# A nanobody at the strands and loops of a LytR/AlgR response regulator

The starting design was a 123-residue nanobody modelled against a response regulator of the LytR/AlgR family, possibly a single domain of it.

Target sequence: MTYQQNFTFIKTDKKLIKLNFDDILFVKGLGNYVEIFVKNNKKYVYYKTLKDLIDKLPDEFMRVHNSNIVNLKNVEYIEDNHLIIGEHKITIAKSYKDCLLSSIDKLLL

Starting nanobody: DVQLVESGGGLVQPGGSLRLSCAASGFTFSTYDMGWFRQAPGKEREFIGGIRHDGGTTYYAVSVKGRFTISRDNSKNTLYLQMNSLRPEDTAVYYCAAFRVGYGIYPVDDFYWGQGTLVTVSS

A model of the two together, with the target as the first chain:
Amino acid sequence: MTYQQNFTFIKTDKKLIKLNFDDILFVKGLGNYVEIFVKNNKKYVYYKTLKDLIDKLPDEFMRVHNSNIVNLKNVEYIEDNHLIIGEHKITIAKSYKDCLLSSIDKLLL
Amino acid sequence: DVQLVESGGGLVQPGGSLRLSCAASGFTFSTYDMGWFRQAPGKEREFIGGIRHDGGTTYYAVSVKGRFTISRDNSKNTLYLQMNSLRPEDTAVYYCAAFRVGYGIYPVDDFYWGQGTLVTVSS
């Protein structure tokens, strides 16, 4: 069976946890820690910067704030300066807005 | 048995200060990164900051940066949170948590957790 590049394994104390990238909602940064928000109220803490992490994530993940990466597959809508993902409201920083809108422009009907 | 016991919570006026402690036992404290979380009524638990196992690097959420300071004393197996310039929105149950450095990524539900200490900021 050919693996699709749509998942990763997370090593914890004594087990490997499979994490599908499609299940990741967004990632919030706190310096060298990130919080990974996942479907079904699951959350992970990872000792990694957003800068280093973005290179390991699929192309649908976009940095929209110094402190946020979003998974565009899970964005419900975009309003003003915010992305809506479930009950989470993610601010789009001014410096990231043009790049985000340019990337989304090719996906417009 | 692993225990994390928070103390130092209480009622404080806006603009005031409070210092929380978290006493750890039952594991090798110096090999764990530590974090502070808080949960206000009706809200999700918020990661407010962390400190590396060696005490050399700290990290803070934007909501508390500049007002809160995390420190640890590995000789006393104790984590601290100094809270200054407290605001009503800082009212929450504050939890300490421990996560082992050697694996890099952790489900939050698998951390060692304290029972929490209530901080109320009210005039």

All structures and effects on binding described here were computed, and none was measured at the bench. Numbering runs sequentially along each chain, without an antibody scheme, and residues belong to the binder unless assigned to the target.

The nanobody's CDR3 loop lay along a target strand, making backbone hydrogen bonds to that strand's Lys43, Val45 and Tyr47. CDR2 met the target turn at Gly31 and Asn32, while Asp33, Phe47 and Phe99 gathered around target Tyr33. Each mutant was made from the best design so far, called the template, and compared with it.

## The turn and the neighbouring strand face

The first mutant combined p.Tyr59Glu, p.Pro107Phe and p.Phe111Val. Tyr59 had covered target Leu30 through Tyr33, Pro107 had touched target Thr12 and Tyr44, and Phe111 target Val45. The predicted effect on binding was a large reduction. The binder could not be placed reliably, so no single change could be blamed.

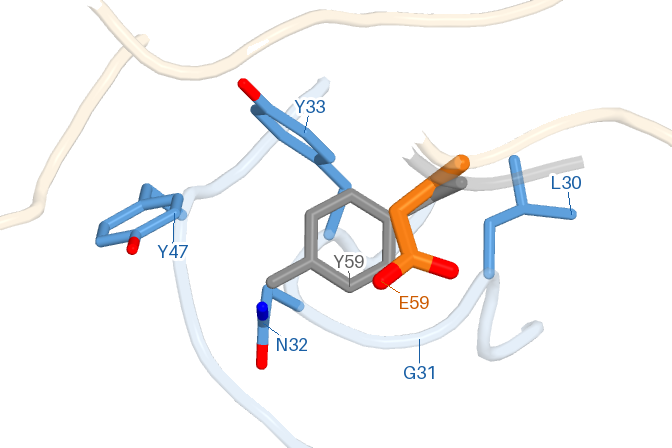
The p.Tyr59Glu change, with the old side chain gray, the new one orange, and target Leu30 through Tyr33 and Tyr47 blue. Here and below, any dashes link polar atoms that lie close in one sampled model; the discussion ignores those that don't recur across predictions.

On its own, p.His59 replaced that tyrosine (p.Tyr59His), which had also hydrogen-bonded to target Asn32. It was expected to raise affinity greatly and became the template. Histidine kept the same neighbours but bonded to the backbone of target Asn32, suggesting that a smaller polar ring suited the turn in this setting.

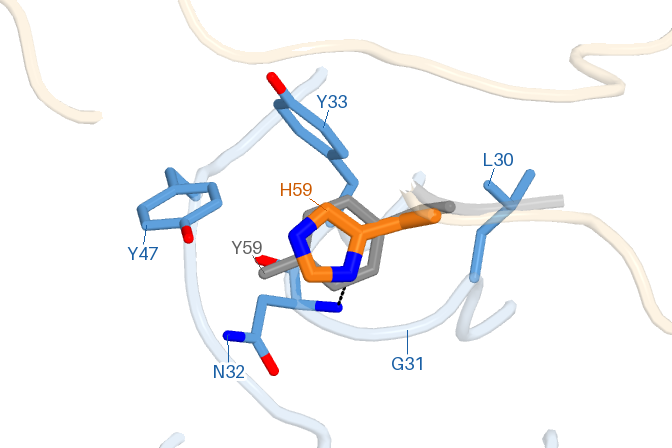
The p.Tyr59His change beside target Leu30 through Tyr33.

Next came p.Asp33Phe with p.Ile51Leu. Both old residues had hydrogen-bonded to target Tyr33, Ile51 through its backbone. The pair yielded a much looser predicted binder. Phe33 rested against that tyrosine, but both bonds vanished and the binder shifted, so nonpolar contact apparently could not replace them.

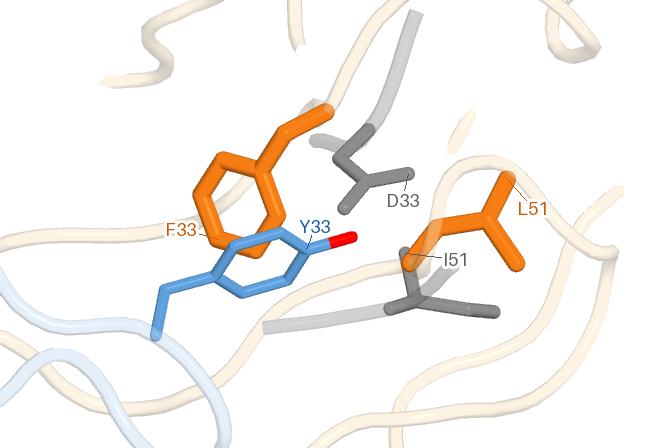
The p.Asp33Phe and p.Ile51Leu changes at target Tyr33, with the old binder overlaid on the new pose.

Another mutant paired p.His59Tyr at the turn with p.Ile105Val, where isoleucine had touched target Ile10, Tyr44 and Tyr46. The computed effect was a large loss of binding. Tyr59 bonded to target Asn32 in place of histidine's backbone link, and the shorter valine missed target Tyr44. Either could have contributed.

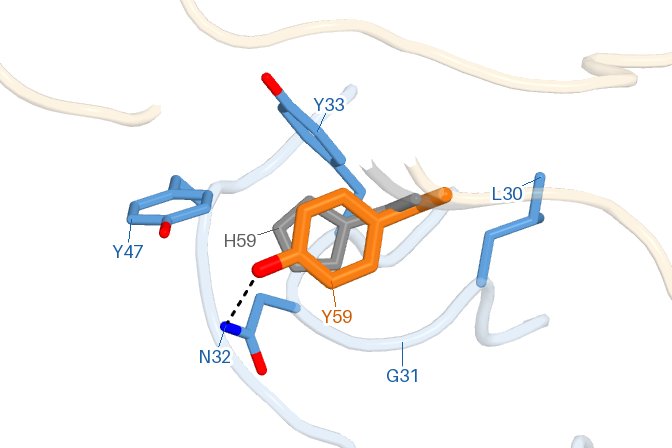
The p.His59Tyr change near target Asn32, Tyr33 and Tyr47.

The change p.His59Phe replaced the ring bonded to the target Asn32 backbone and was expected to lower affinity sharply. Phenylalanine touched only target Gly31 and Tyr33. Its ring has no polar group to maintain that bond, a likely part of the cost.

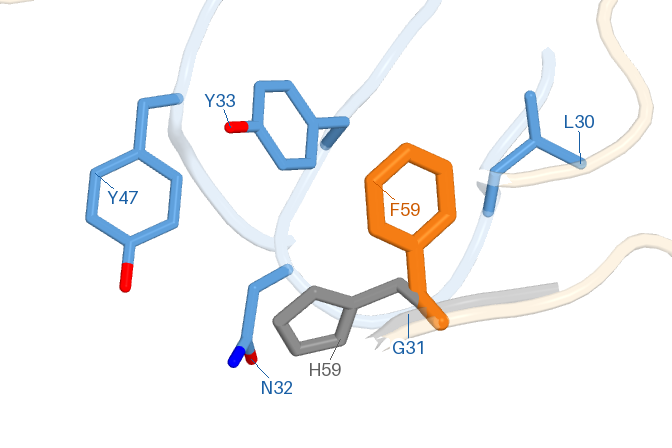
The p.His59Phe change beside target Gly31, Asn32 and Tyr33.

With p.Phe111Tyr, the ring lying on target Val45 gained a hydroxyl. This gave a far looser binder in the model. Tyr111 bonded to target Glu35, but the binder shifted and framework residues Arg45 and Phe47 lost contacts. The new bond probably came at the expense of the wider fit.

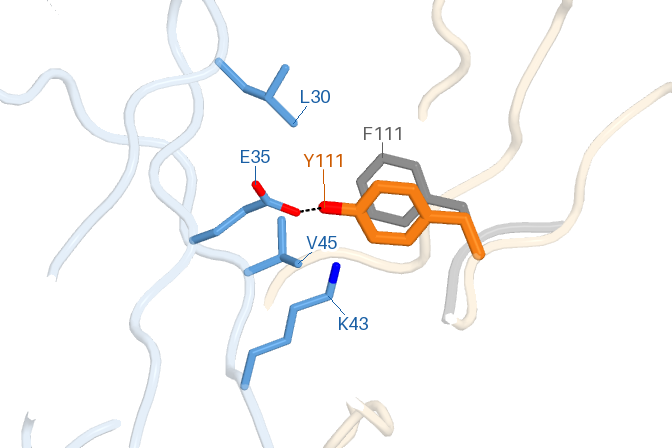
The p.Phe111Tyr change near target Glu35, Lys43 and Val45, with the old binder overlaid on the new pose.

## CDR2 and CDR3 across the target's loops

The changes p.Gly50Tyr and p.Tyr103Arg came together. Gly50 had grazed target Leu30 and Tyr33, and Tyr103 had leaned on target Thr12 and Asp13. Predicted binding fell steeply. Tyr50 took over the bond to the target Asn32 backbone from His59, while Arg103 only brushed target Asp13. Crowding at the turn and lost aromatic contact were both plausible causes.

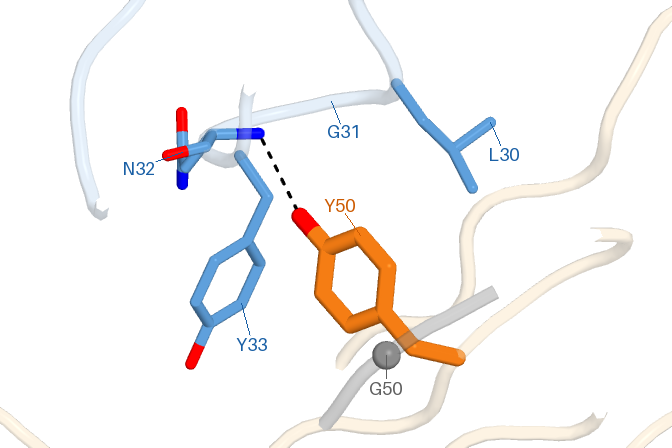
The p.Gly50Tyr change beside target Leu30 through Tyr33.

The change p.Tyr106His altered a residue that had touched target Thr12, bonded to target Asp13 and paired backbones with target Val45. Affinity was expected to drop greatly. His106 bonded to target Asn41 instead, suggesting that CDR3 had lost its alignment with the strand.

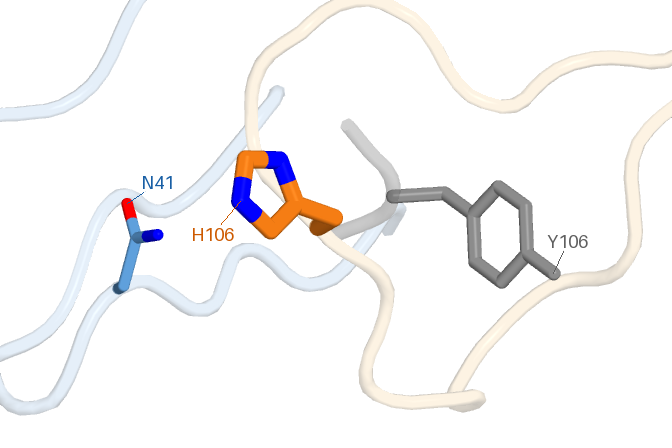
The p.Tyr106His change near target Asn41, with the old binder overlaid on the new pose.

In p.Phe99Leu, leucine replaced a ring spanning target Tyr33 and Val45. This yielded a much looser predicted binder, with no dependable placement. The ring's reach may have been needed, but no new contacts were available to check that.

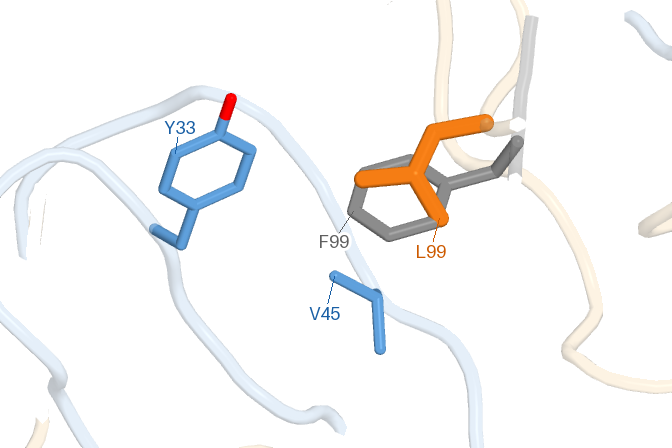
The p.Phe99Leu change with target Tyr33 and Val45.

## The hydrophobic patch and the turn

The next mutant carried p.Ile105Met and p.Phe111Met. Ile105 had occupied the patch of target Ile10, Tyr44 and Tyr46, and Phe111 had covered target Val45. The predicted effect was an improvement, and both changes entered the template. Met111 kept its neighbour, while Met105 also reached target Ile36. Its longer, flexible chain may have filled the patch better, although neither change was tested alone.

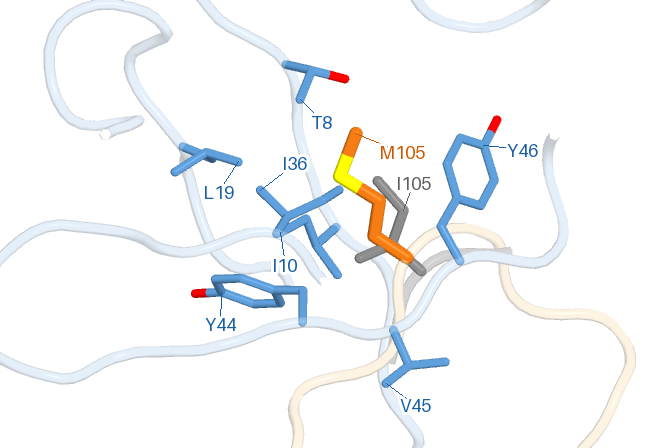
The p.Ile105Met change among target Ile10, Ile36, Tyr44 and Tyr46.

On this template, p.His59Tyr again replaced the histidine bonded to the target Asn32 backbone. It was expected to lower affinity greatly. Tyrosine touched target Leu30 and Tyr33 but made no hydrogen bond, which probably loosened the hold on the turn here.

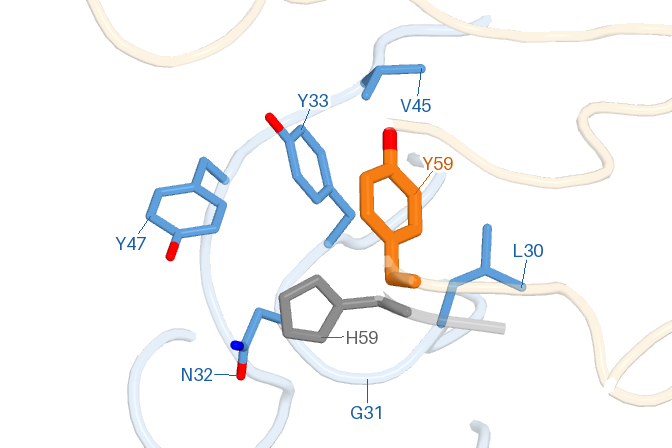
The p.His59Tyr change near target Leu30 through Tyr33.

A triple mutant combined p.His53Trp, p.His59Tyr and p.Met105Pro. His53 had made no lasting contact, His59 had held the turn, and Met105 had filled the patch. Modelled binding was about equivalent to the template's. Trp53 remained unengaged, Tyr59 lacked a bond to the turn, and Pro105 kept methionine's neighbours. Arg100 and Tyr106 gained contacts with target Asp13, perhaps compensating.

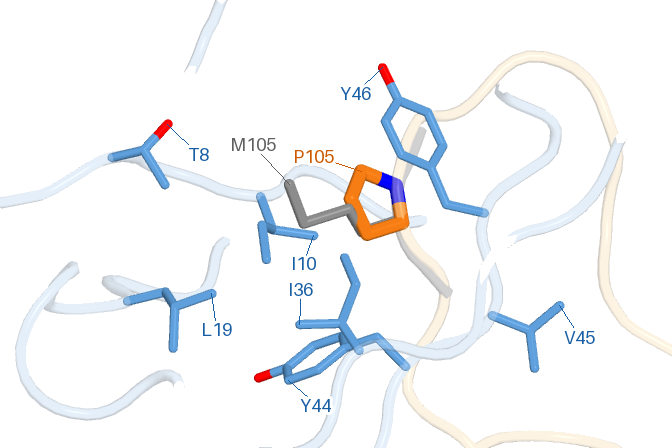
The p.Met105Pro change among target Ile10, Ile36, Tyr44 and Tyr46.

Then p.His59Tyr and p.Met105Pro were made at the turn and patch with His53 left alone. The predicted effect was neutral, so the tryptophan had mattered little. Tyr59 touched only target Tyr33, and the new contacts with target Asp13 recurred. Proline had offset the cost of tyrosine alone, possibly because its ring restricted the backbone to a suitable CDR3 shape.

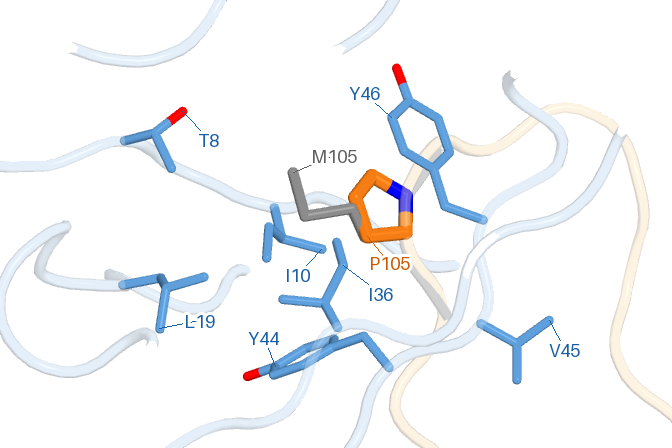
The p.Met105Pro change facing target Ile10, Ile36 and Tyr44 through Tyr46.

## The Asp13 loop and the strand edge

With His59 and Met105 still in the template, p.Tyr103Phe altered a ring that had lain along target Lys11 through Asp13 and bonded to the aspartate. It was expected to leave affinity essentially intact. Phenylalanine kept those neighbours without the bond, so the hydroxyl appeared dispensable. The template retained tyrosine.

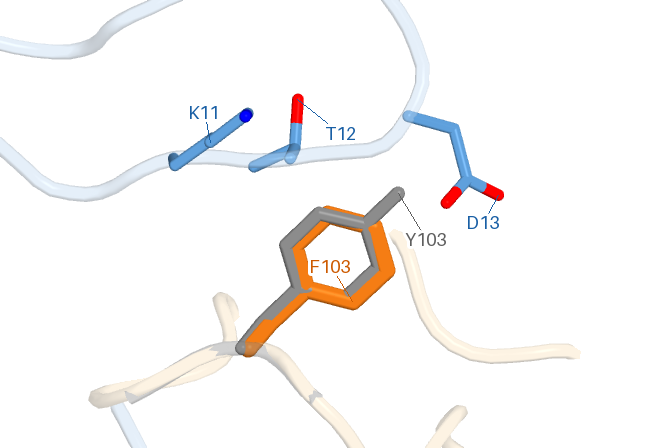
The p.Tyr103Phe change beside target Lys11, Thr12 and Asp13.

The changes p.Gly104His and p.Val108Ile followed. Gly104 had skimmed target Val45 and Tyr46, and Val108 had touched target Lys43 and Tyr44. They yielded a looser predicted binder. Ile108 additionally reached target Glu35 and Val45, while His104 met target Lys11 and Tyr103 lost contacts with that loop. A side chain at 104 may have displaced its neighbour, though this was not isolated.

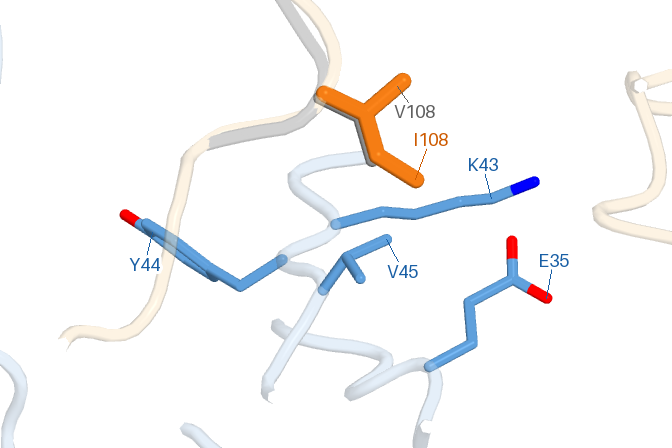
The p.Val108Ile change near target Glu35 and Lys43 through Val45.

Another mutant joined p.Ile51Leu, at the backbone bond to target Tyr33, with p.Tyr103Asn, at the ring on target Lys11 through Asp13. The computed effect was a large reduction in binding. Both new residues made only glancing contact, and Asp33 and His59 lost their hydrogen bonds. Either site could have driven the decline.

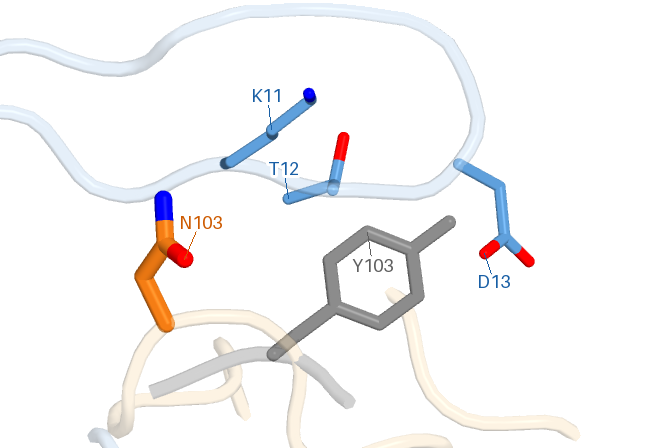
The p.Tyr103Asn change beside target Lys11, Thr12 and Asp13.

## Around target Tyr46 and Tyr47

The change p.Thr58Ala, at a residue without persistent target contact, accompanied p.His59Tyr at the turn and p.Met105Pro in the patch. Together they were expected to raise affinity, and all three entered the template. Pro105 retained the patch, and Tyr59 now bonded to target Asn32 and touched target Tyr47. Because the other two changes together had been neutral, Ala58 made the difference in this background. It had no lasting contact itself, so it may have helped position Tyr59.

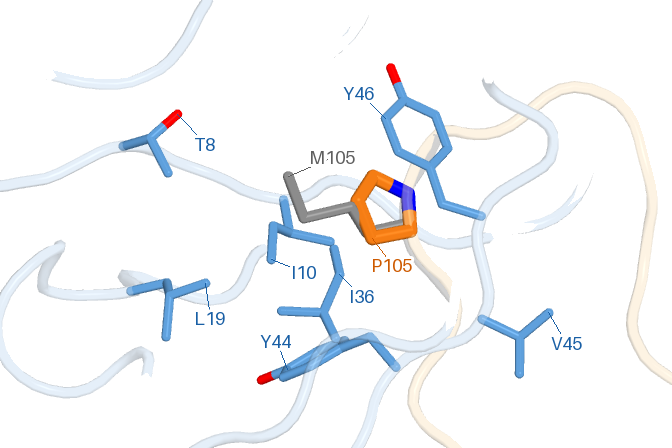
The p.Met105Pro change with target Ile10, Ile36, Tyr44 and Tyr46.

The change p.Arg52Tyr replaced an arginine resting against target Tyr47. It yielded a far looser predicted binder whose position was uncertain. A rigid ring may have fitted poorly where a flexible chain had lain, but contacts could not establish the cause.

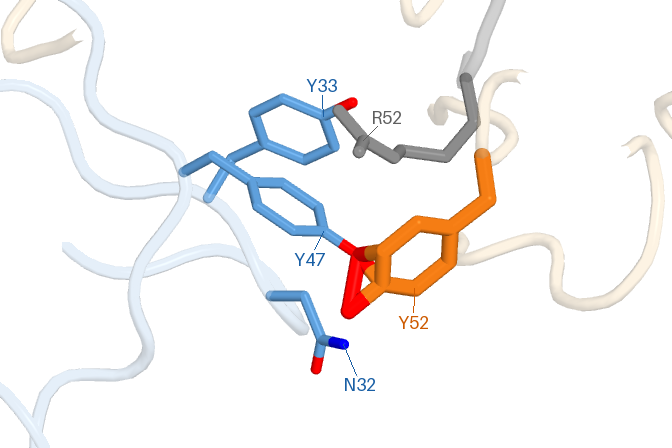
The p.Arg52Tyr change near target Asn32, Tyr33 and Tyr47.

## The whole interface

The best design carried p.Thr58Ala, p.Ile105Pro and p.Phe111Met relative to the start, with Tyr59 restored. It was predicted to bind far better than the starting nanobody, and its interface was modelled with confidence.

Final nanobody: DVQLVESGGGLVQPGGSLRLSCAASGFTFSTYDMGWFRQAPGKEREFIGGIRHDGGTAYYAVSVKGRFTISRDNSKNTLYLQMNSLRPEDTAVYYCAAFRVGYGPYPVDDMYWGQGTLVTVSS

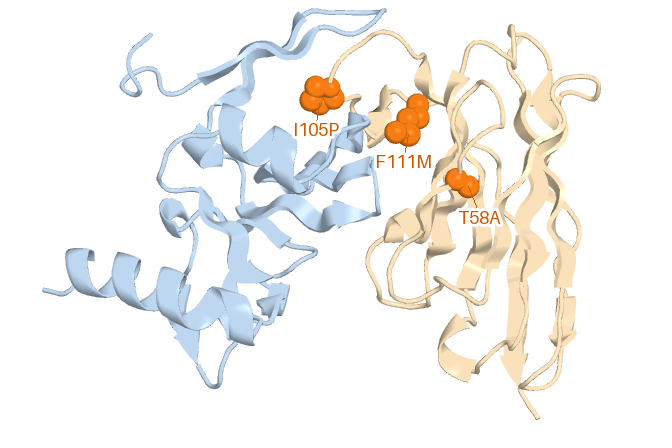
The final complex, with the target pale blue, the binder pale orange and side chains differing from the start shown as orange spheres.

The predictions favored a CDR3 paired with the target strand and supported by nonpolar side chains: proline or methionine at 105 in the patch, and methionine or phenylalanine at 111 on target Val45. They also favored Phe99, Tyr106 and an aromatic ring at 103. At the turn, position 59 did best with a ring capable of hydrogen bonding, either histidine or, alongside Ala58 and Pro105, tyrosine.

The models argued against tyrosine at 52 or 111, phenylalanine at 59, leucine at 99 and histidine at 106. More tentatively, since these were changed only in combinations, they favored keeping Gly50 and Gly104 small and preserving the bonds from Asp33 and Ile51 to target Tyr33.